# Minibinder edits against a Planctomycetia thioredoxin domain-containing protein

Target sequence: MSEPTREAVDQMQGPVVLEFGATWCPHCQGIQSDMASQLAKHPNVQHVRVEDGKGKPLGRSFRVKLWPTLVFLNNGAVVNQLVRPASDEIAKGFAELTTGGNPSSETISTNRAE

Starting binder, 64 residues: QSNVSEEAREALIEMLREMVEESGSWNYQEIKREVSRIARRYGEDYMDLMYAAADLAVAMAREQ

Structure prediction before any mutation:
Amino acid sequence: MSEPTREAVDQMQGPVVLEFGATWCPHCQGIQSDMASQLAKHPNVQHVRVEDGKGKPLGRSFRVKLWPTLVFLNNGAVVNQLVRPASDEIAKGFAELTTGGNPSSETISTNRAE
Amino acid sequence: QSNVSEEAREALIEMLREMVEESGSWNYQEIKREVSRIARRYGEDYMDLMYAAADLAVAMAREQ
């Protein structure tokens, strides 16, 4: 019951990873060693594990469709979202989050000045 | 890994629906107990059912 509100998440400072899933979900269990390894390598990243389910609004607000889903935020802004990620995708997501990857996302998607 | 019979899949859906209606959430101990019961009843593999249950549950959560 203690999932944060979307407002609280939007106000979180610095690098954050939200992990949406369920403790009983085998897919979610399968990424736990990768998550532990990456969090140890990136101690600045705040990890919020969100137990998702029926009637729980936070996952809906991030359009979570499968478990696990990782949402990477910096100062409340979503910078990446990974659905059922492989080990290398998890590692890449953490690395990009800690290098402040906002401008490269915008550059790729809009491309008029670049 | 949706290697479960149609009957077992329907039983999982009903279990997930009833659990939310009665308890307000899906919790690990209840899920383990009910999936074990379904595995015995239909002769299906427990882990195949757990994977199927997780996929069904997130779909049900998303439908809200």

All structures and binding effects described here came from prediction, and none from a laboratory test.

## 1. Y28W and M50W

I'd call Y28W with M50W a heavy loser for predicted binding. Binder Y28, in helix 2, had rested on target W24 and hydrogen-bonded to target Q29, while binder M50, in helix 3, had covered target W24 and P26. With both replaced, the binder could not be placed reliably. Two bulky indoles may have crowded W24, and neither edit was kept.

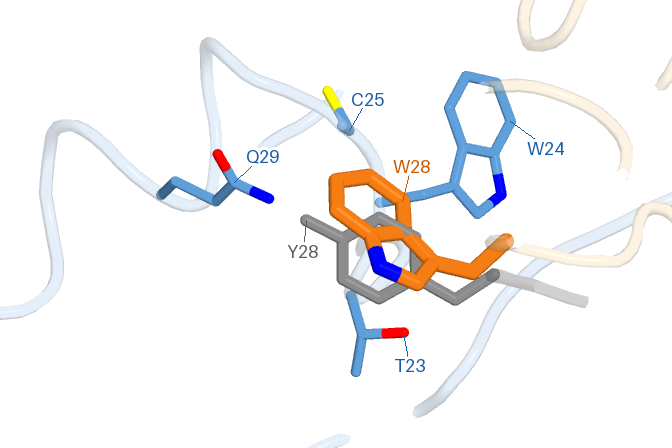
Y28W near target T23, W24, C25 and Q29, with the old side chain gray, the new one orange and target residues blue, as in all close-ups. Here and below, any dashes link polar atoms that lie close in one sampled model; some don't hold up in repeat predictions, and the text doesn't count them.

## 2. I31F

The note on I31F was that it sharply weakened predicted affinity. Binder I31, in helix 2, had lain against target W24, and the mutant had no dependable binding position. Phenylalanine is also hydrophobic, so its larger, rigid ring was the likely problem. I31 stayed.

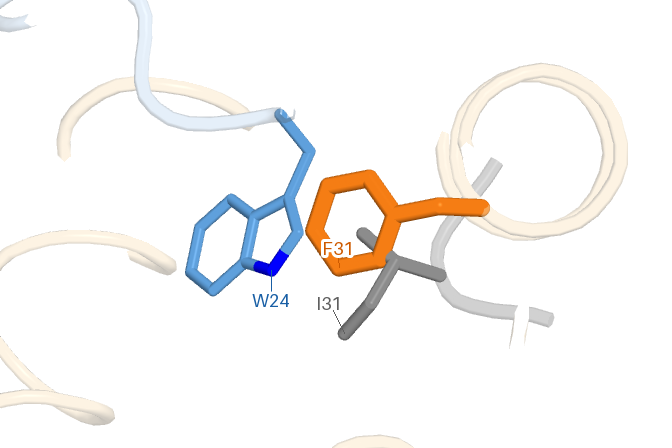
I31F beside target W24.

## 3. E14R and Y28F

With E14R and Y28F, computed binding went up, making this mutant the best design so far. Binder position 14, in helix 1, had no consistent target contact with either charge. F28 still leaned on target W24 but lacked the hydroxyl that had bonded to target Q29. That bond seemed dispensable, although the contacts explained neither the gain nor which edit supplied it.

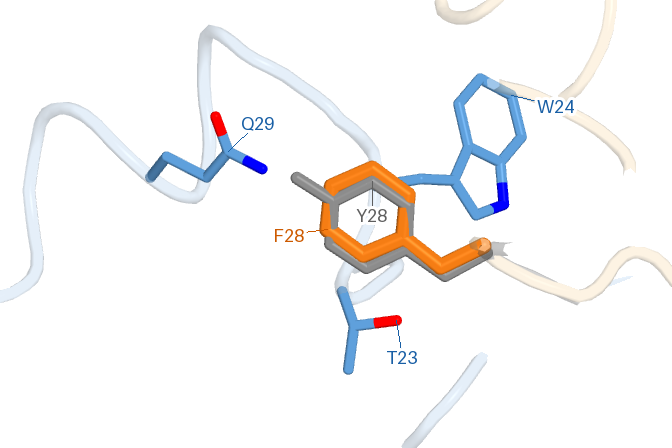
Y28F with target T23, W24 and Q29.

## 4. W26L and R62Y

After W26L and R62Y, the complex was expected to form about as readily. Binder W26, in a loop, had spanned target W24, G53, K54 and W67, whereas leucine reached only W24. In helix 3, R62 had touched target K65 and bonded to its backbone. Tyrosine instead lay along target R60, V64 and K65, hydrogen-bonding to R60 and the V64 backbone.

Binder A53 and A61 gained contacts with target W24 and R60, respectively, while hydrogen bonds from binder D55 to target H27 and from the binder M60 backbone to target K54 disappeared. Gains and losses may have cancelled, and the pair was dropped.

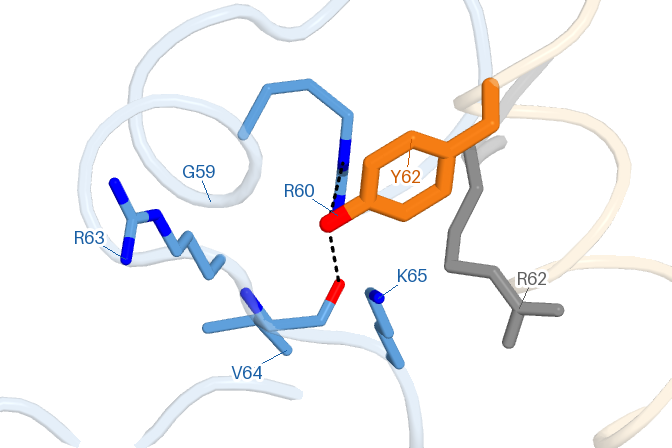
R62Y near target R60, V64 and K65.

## 5. A57E and Q64I

I'd rate A57E with Q64I a major loser for modelled binding. Binder A57, in helix 3, had nestled against target W24 and W67, while the terminal Q64 only grazed target K54 and R60. The mutant's placement was uncertain. Burying a carboxylate between two tryptophans seemed the likelier cause, though it was not tested alone. Both edits were discarded.

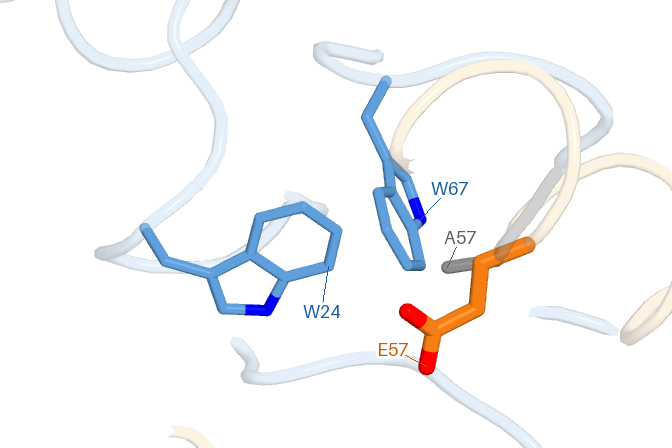
A57E beside target W24 and W67.

## 6. Q29S

Q29S left predicted affinity essentially as it was. Neither glutamine nor serine at this position in binder helix 2 held a lasting contact with the target, which probably explained the indifference. The best design so far kept Q29.

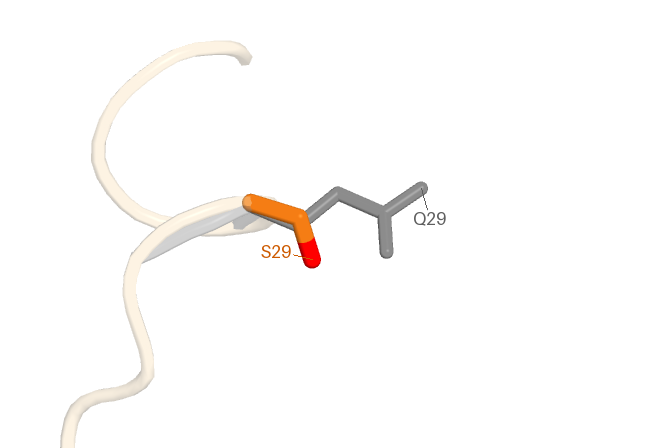
Q29S, with no target residue close enough to draw.

## 7. Y51M and V58F

What happened with Y51M and V58F was that computed binding fell steeply. In helix 3, binder Y51 had covered target P26 and H27, and V58 had fitted against target L66 and W67. No convincing complex emerged. Losing the flat ring at 51, overfilling the space at 58, or both could have been responsible. Neither edit went forward.

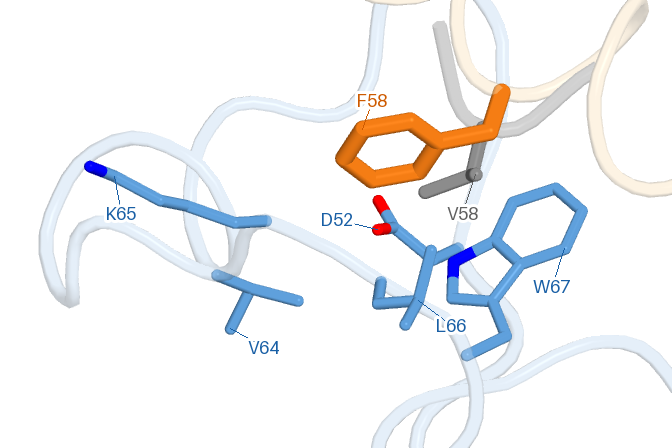
V58F near target K65, L66 and W67.

## 8. V20A and M60I

With V20A and M60I, the complex was predicted to form far less readily, and the pair was rejected. Binder position 20, in helix 1, still touched target K54 as alanine, though with less hydrophobic surface to offer. In helix 3, I60 merely brushed K54, losing the backbone hydrogen bond M60 had made. Binder R62 also lost its bond to the target K65 backbone. A looser hold around K54 may have unsettled this end of the interface.

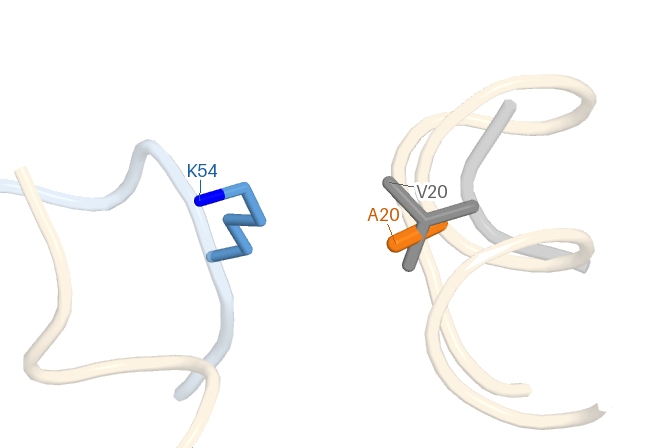
V20A beside target K54.

## 9. A57G

I'd call A57G a winner for predicted binding, and it became the best design so far. Without its methyl group, this residue in binder helix 3 only skimmed target W24 and W67. Binder A54 also lost contact with W24, and the binder M60 backbone lost its bond to target K54. These losses did not explain the gain. Glycine usually costs helix stability, but here it may have let the helix settle more comfortably over the tryptophans.

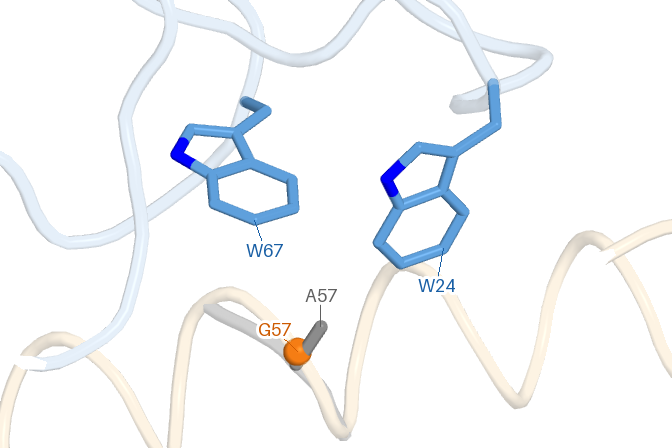
A57G next to target W24 and W67.

## 10. V58A

The note on V58A was that it weakened computed affinity. Valine, in binder helix 3, had reached both target L66 and W67, but alanine reached only W67. The shorter side chain probably left this hydrophobic patch underfilled, so V58 was retained.

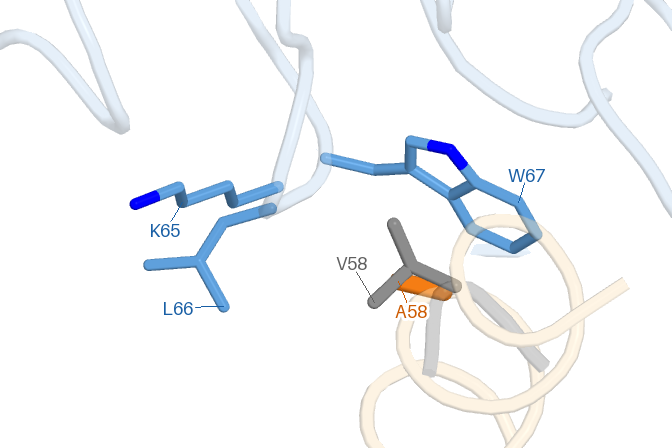
V58A with target K65, L66 and W67.

## 11. A61D and Q64W

Under A61D and Q64W, predicted binding went down a long way. Binder A61, late in helix 3, had sat against target G53 with its backbone bonded to target R60. Aspartate traded those contacts for a salt bridge to target K54. At the binder's terminus, W64 lay on target R60, where glutamine had only brushed target K54 and G55.

Binder L16 gained target W24, and contact with target K65 passed from binder R62 to V58. This suggested a shift of the binder that the new contacts did not repay. Both edits were dropped.

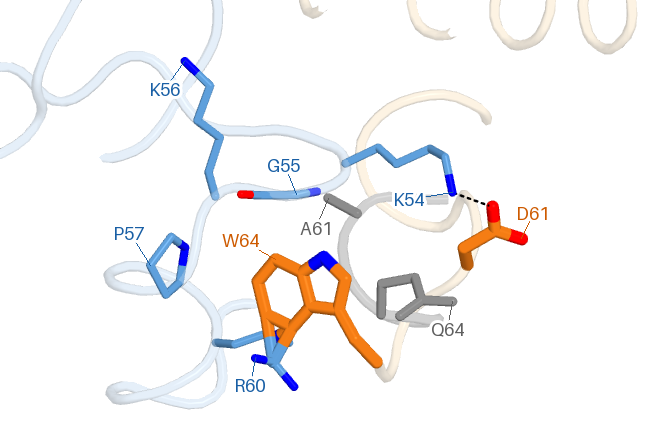
A61D and Q64W near target K54, G55 and R60, with the old binder laid onto the new pose.

## 12. M50W and D55E

Given M50W and D55E, the complex was expected to form less readily, and neither was kept. In binder helix 3, W50 preserved methionine's contacts with target W24 and P26. E55 kept the salt bridge to target R84 and added a hydrogen bond to target H27. However, binder M47 lost target P26, perhaps displaced by the added bulk. Because this mutant still docked, M50W alone was a less likely explanation for mutant 1's collapse.

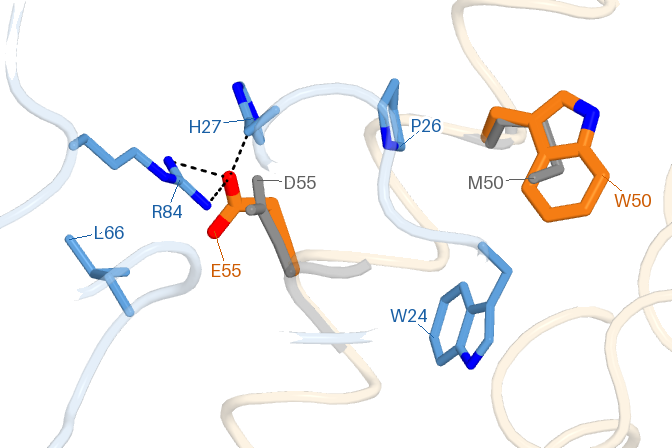
M50W and D55E with target W24, P26, H27 and R84.

## 13. F28L and A54R

I'd count F28L with A54R a severe loser for modelled binding. Binder F28 had lain on target T23 and W24, and A54, in helix 3, had sat directly against target C25. The mutant found no trustworthy position and was set aside. Arginine probably could not fit where a methyl group had been, though F28L may have contributed.

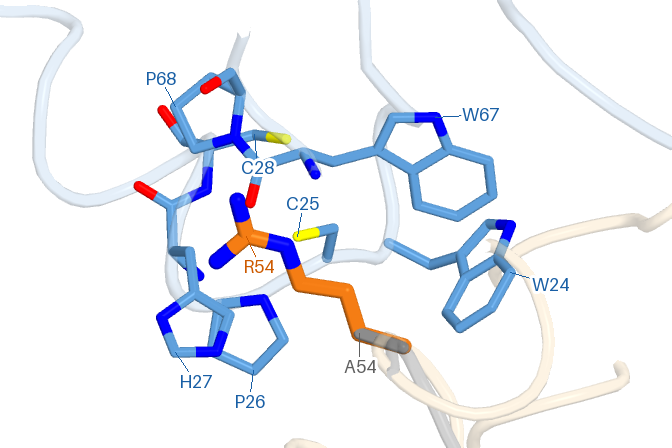
A54R near target W24, C25, P26 and W67, with the mutant laid onto the earlier design's pose.

## 14. A54P and V58A

A54P with V58A greatly weakened predicted affinity and was not adopted. The alanine facing target C25 and the valine facing target L66 and W67 were both replaced, and the binder no longer docked reliably. V58A alone had cost less in the same design, so the extra damage pointed to A54P. Proline lacks a backbone NH and probably distorted helix 3.

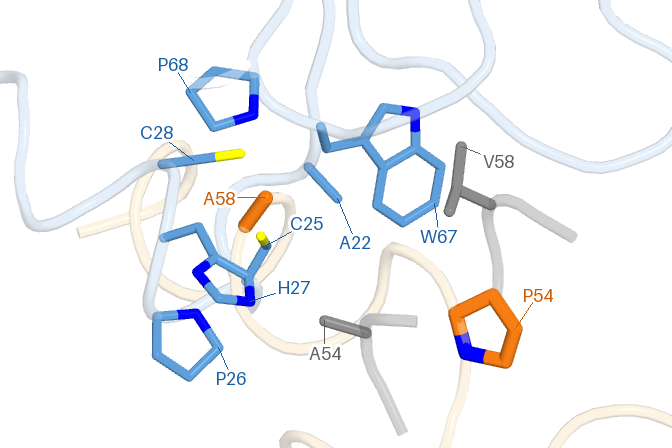
A54P and V58A near target C25, P26 and W67, with the mutant laid onto the earlier design's pose.

## 15. G57R and V58L

What G57R and V58L did to computed binding was send it sharply down. Binder G57 had made only glancing contact with target W24 and W67, and V58 had fitted against target L66 and W67. With both enlarged, the binding position was unresolved. As with A57E, a long, charged residue at 57 was the main suspect, but leucine was not cleared. Both were discarded.

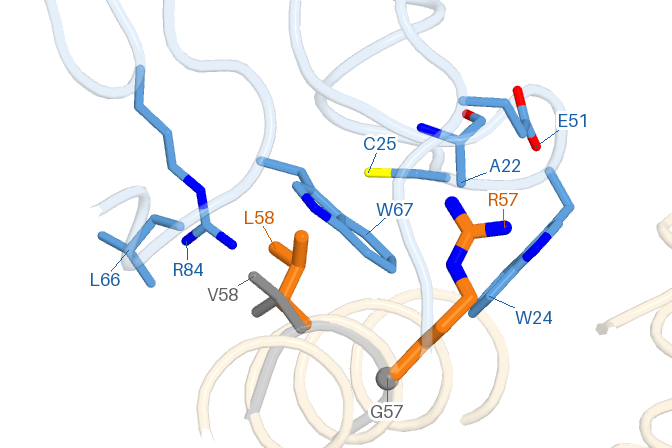
G57R and V58L near target W24, L66 and W67, with the mutant laid onto the earlier design's pose.

## 16. F28V and R62E

With F28V and R62E, the complex was predicted to form less readily, so neither was kept. Binder V28 held target W24 but no longer reached target T23. Binder E62 kept arginine's contact with target K65 and added a salt bridge, and V58 also gained K65. An exposed ion pair often contributes little, and this one may not have offset the shorter reach at 28.

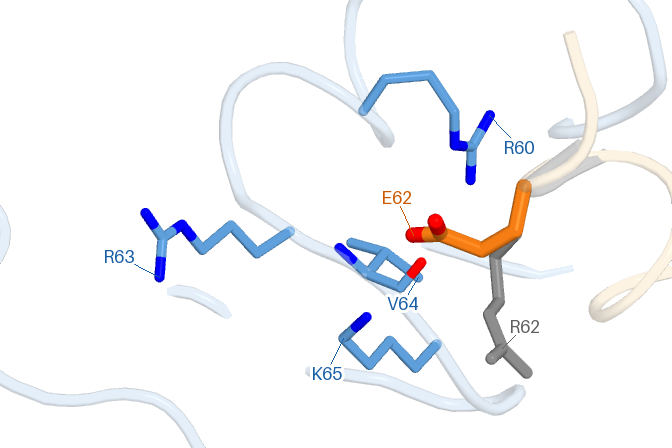
R62E near target R60, V64 and K65.

## 17. I31V

I'd call I31V a loser for predicted binding. Binder V31 still touched target W24, but with one carbon fewer it probably fitted less snugly. Since phenylalanine had also done poorly, this position appeared sensitive to size in both directions. I31 stayed.

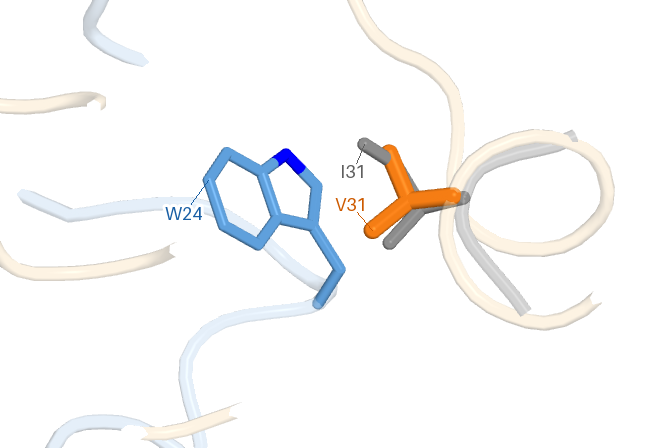
I31V beside target W24.

## 18. F28K and R62A

The note on F28K with R62A was that it improved computed affinity, giving a new best design so far. Binder K28 kept both target T23 and W24, plausibly through its long aliphatic stem, and A62 still touched target K65. Binder W26 regained target K54, V58 gained K65, and the M60 backbone again bonded to K54. Removing arginine beside K65 may have eased charge repulsion, but neither edit was tested alone.

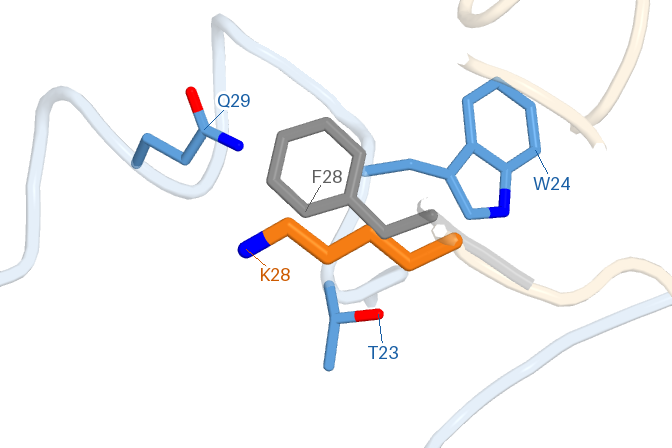
F28K with target T23, W24 and Q29.

## 19. M60I

With M60I, predicted binding stayed about where it was, and M60 was retained. This position in binder helix 3 gave up its backbone hydrogen bond to target K54 for a faint contact, so that bond seemed to matter little. The result made V20A the likelier cause of mutant 8's decline, although the surrounding design had changed.

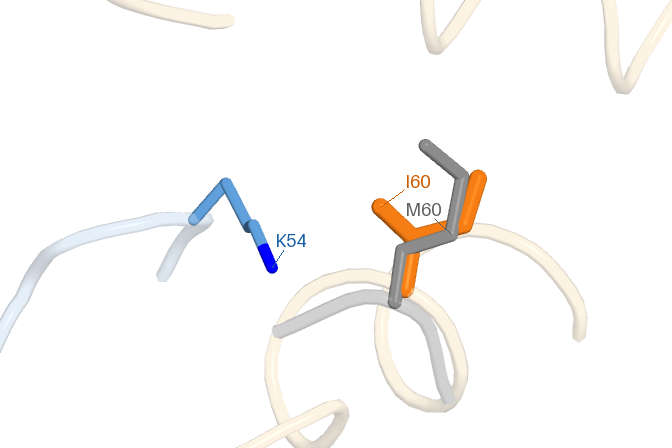
M60I beside target K54.

## The resulting design

Mutant 18 was the best overall, differing from the start by E14R, Y28K, A57G and R62A. It was predicted to bind far better, with a confidently modelled interface.

Final sequence: QSNVSEEAREALIRMLREMVEESGSWNKQEIKREVSRIARRYGEDYMDLMYAAADLGVAMAAEQ

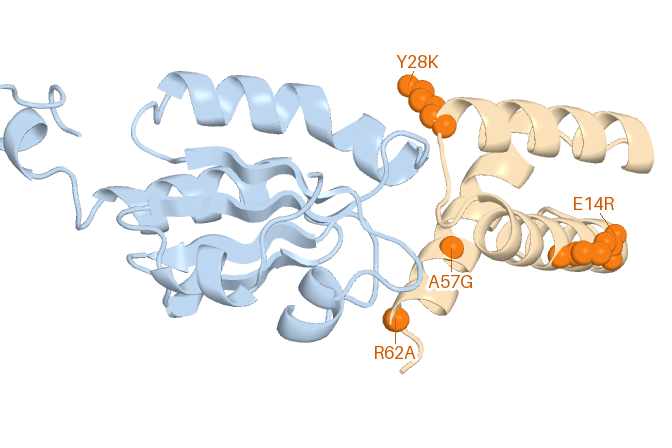
The final complex, with the target pale blue, the binder pale orange and side chains that differ from the start as orange spheres.

## What this target wants

The predictions favored close, uncrowded packing around target W24 and W67. Binder W26, I31 and M50 surrounded W24, with isoleucine preferred at 31. Position 28 did well with a side chain long enough to reach target T23, and it did not need to be aromatic.

Along helix 3, the favored design used small residues where it ran closest to the target: A54 at target C25, G57 over the tryptophans and A61 at target G53. Mutants with charged residues at these positions, or proline at 54, fared very poorly, though each carried a second edit. Valine suited position 58, against target L66 and W67, better than alanine, and larger residues there appeared only in mutants that docked unreliably.

Around that core, binder M47 and Y51 covered target P26, D55 paired with target H27 and R84, V20 met target K54, and alanine sufficed at 62 beside target K65. The predictions favored preserving this fit over adding bulk or salt bridges, since both mutants that gained a salt bridge lost ground overall.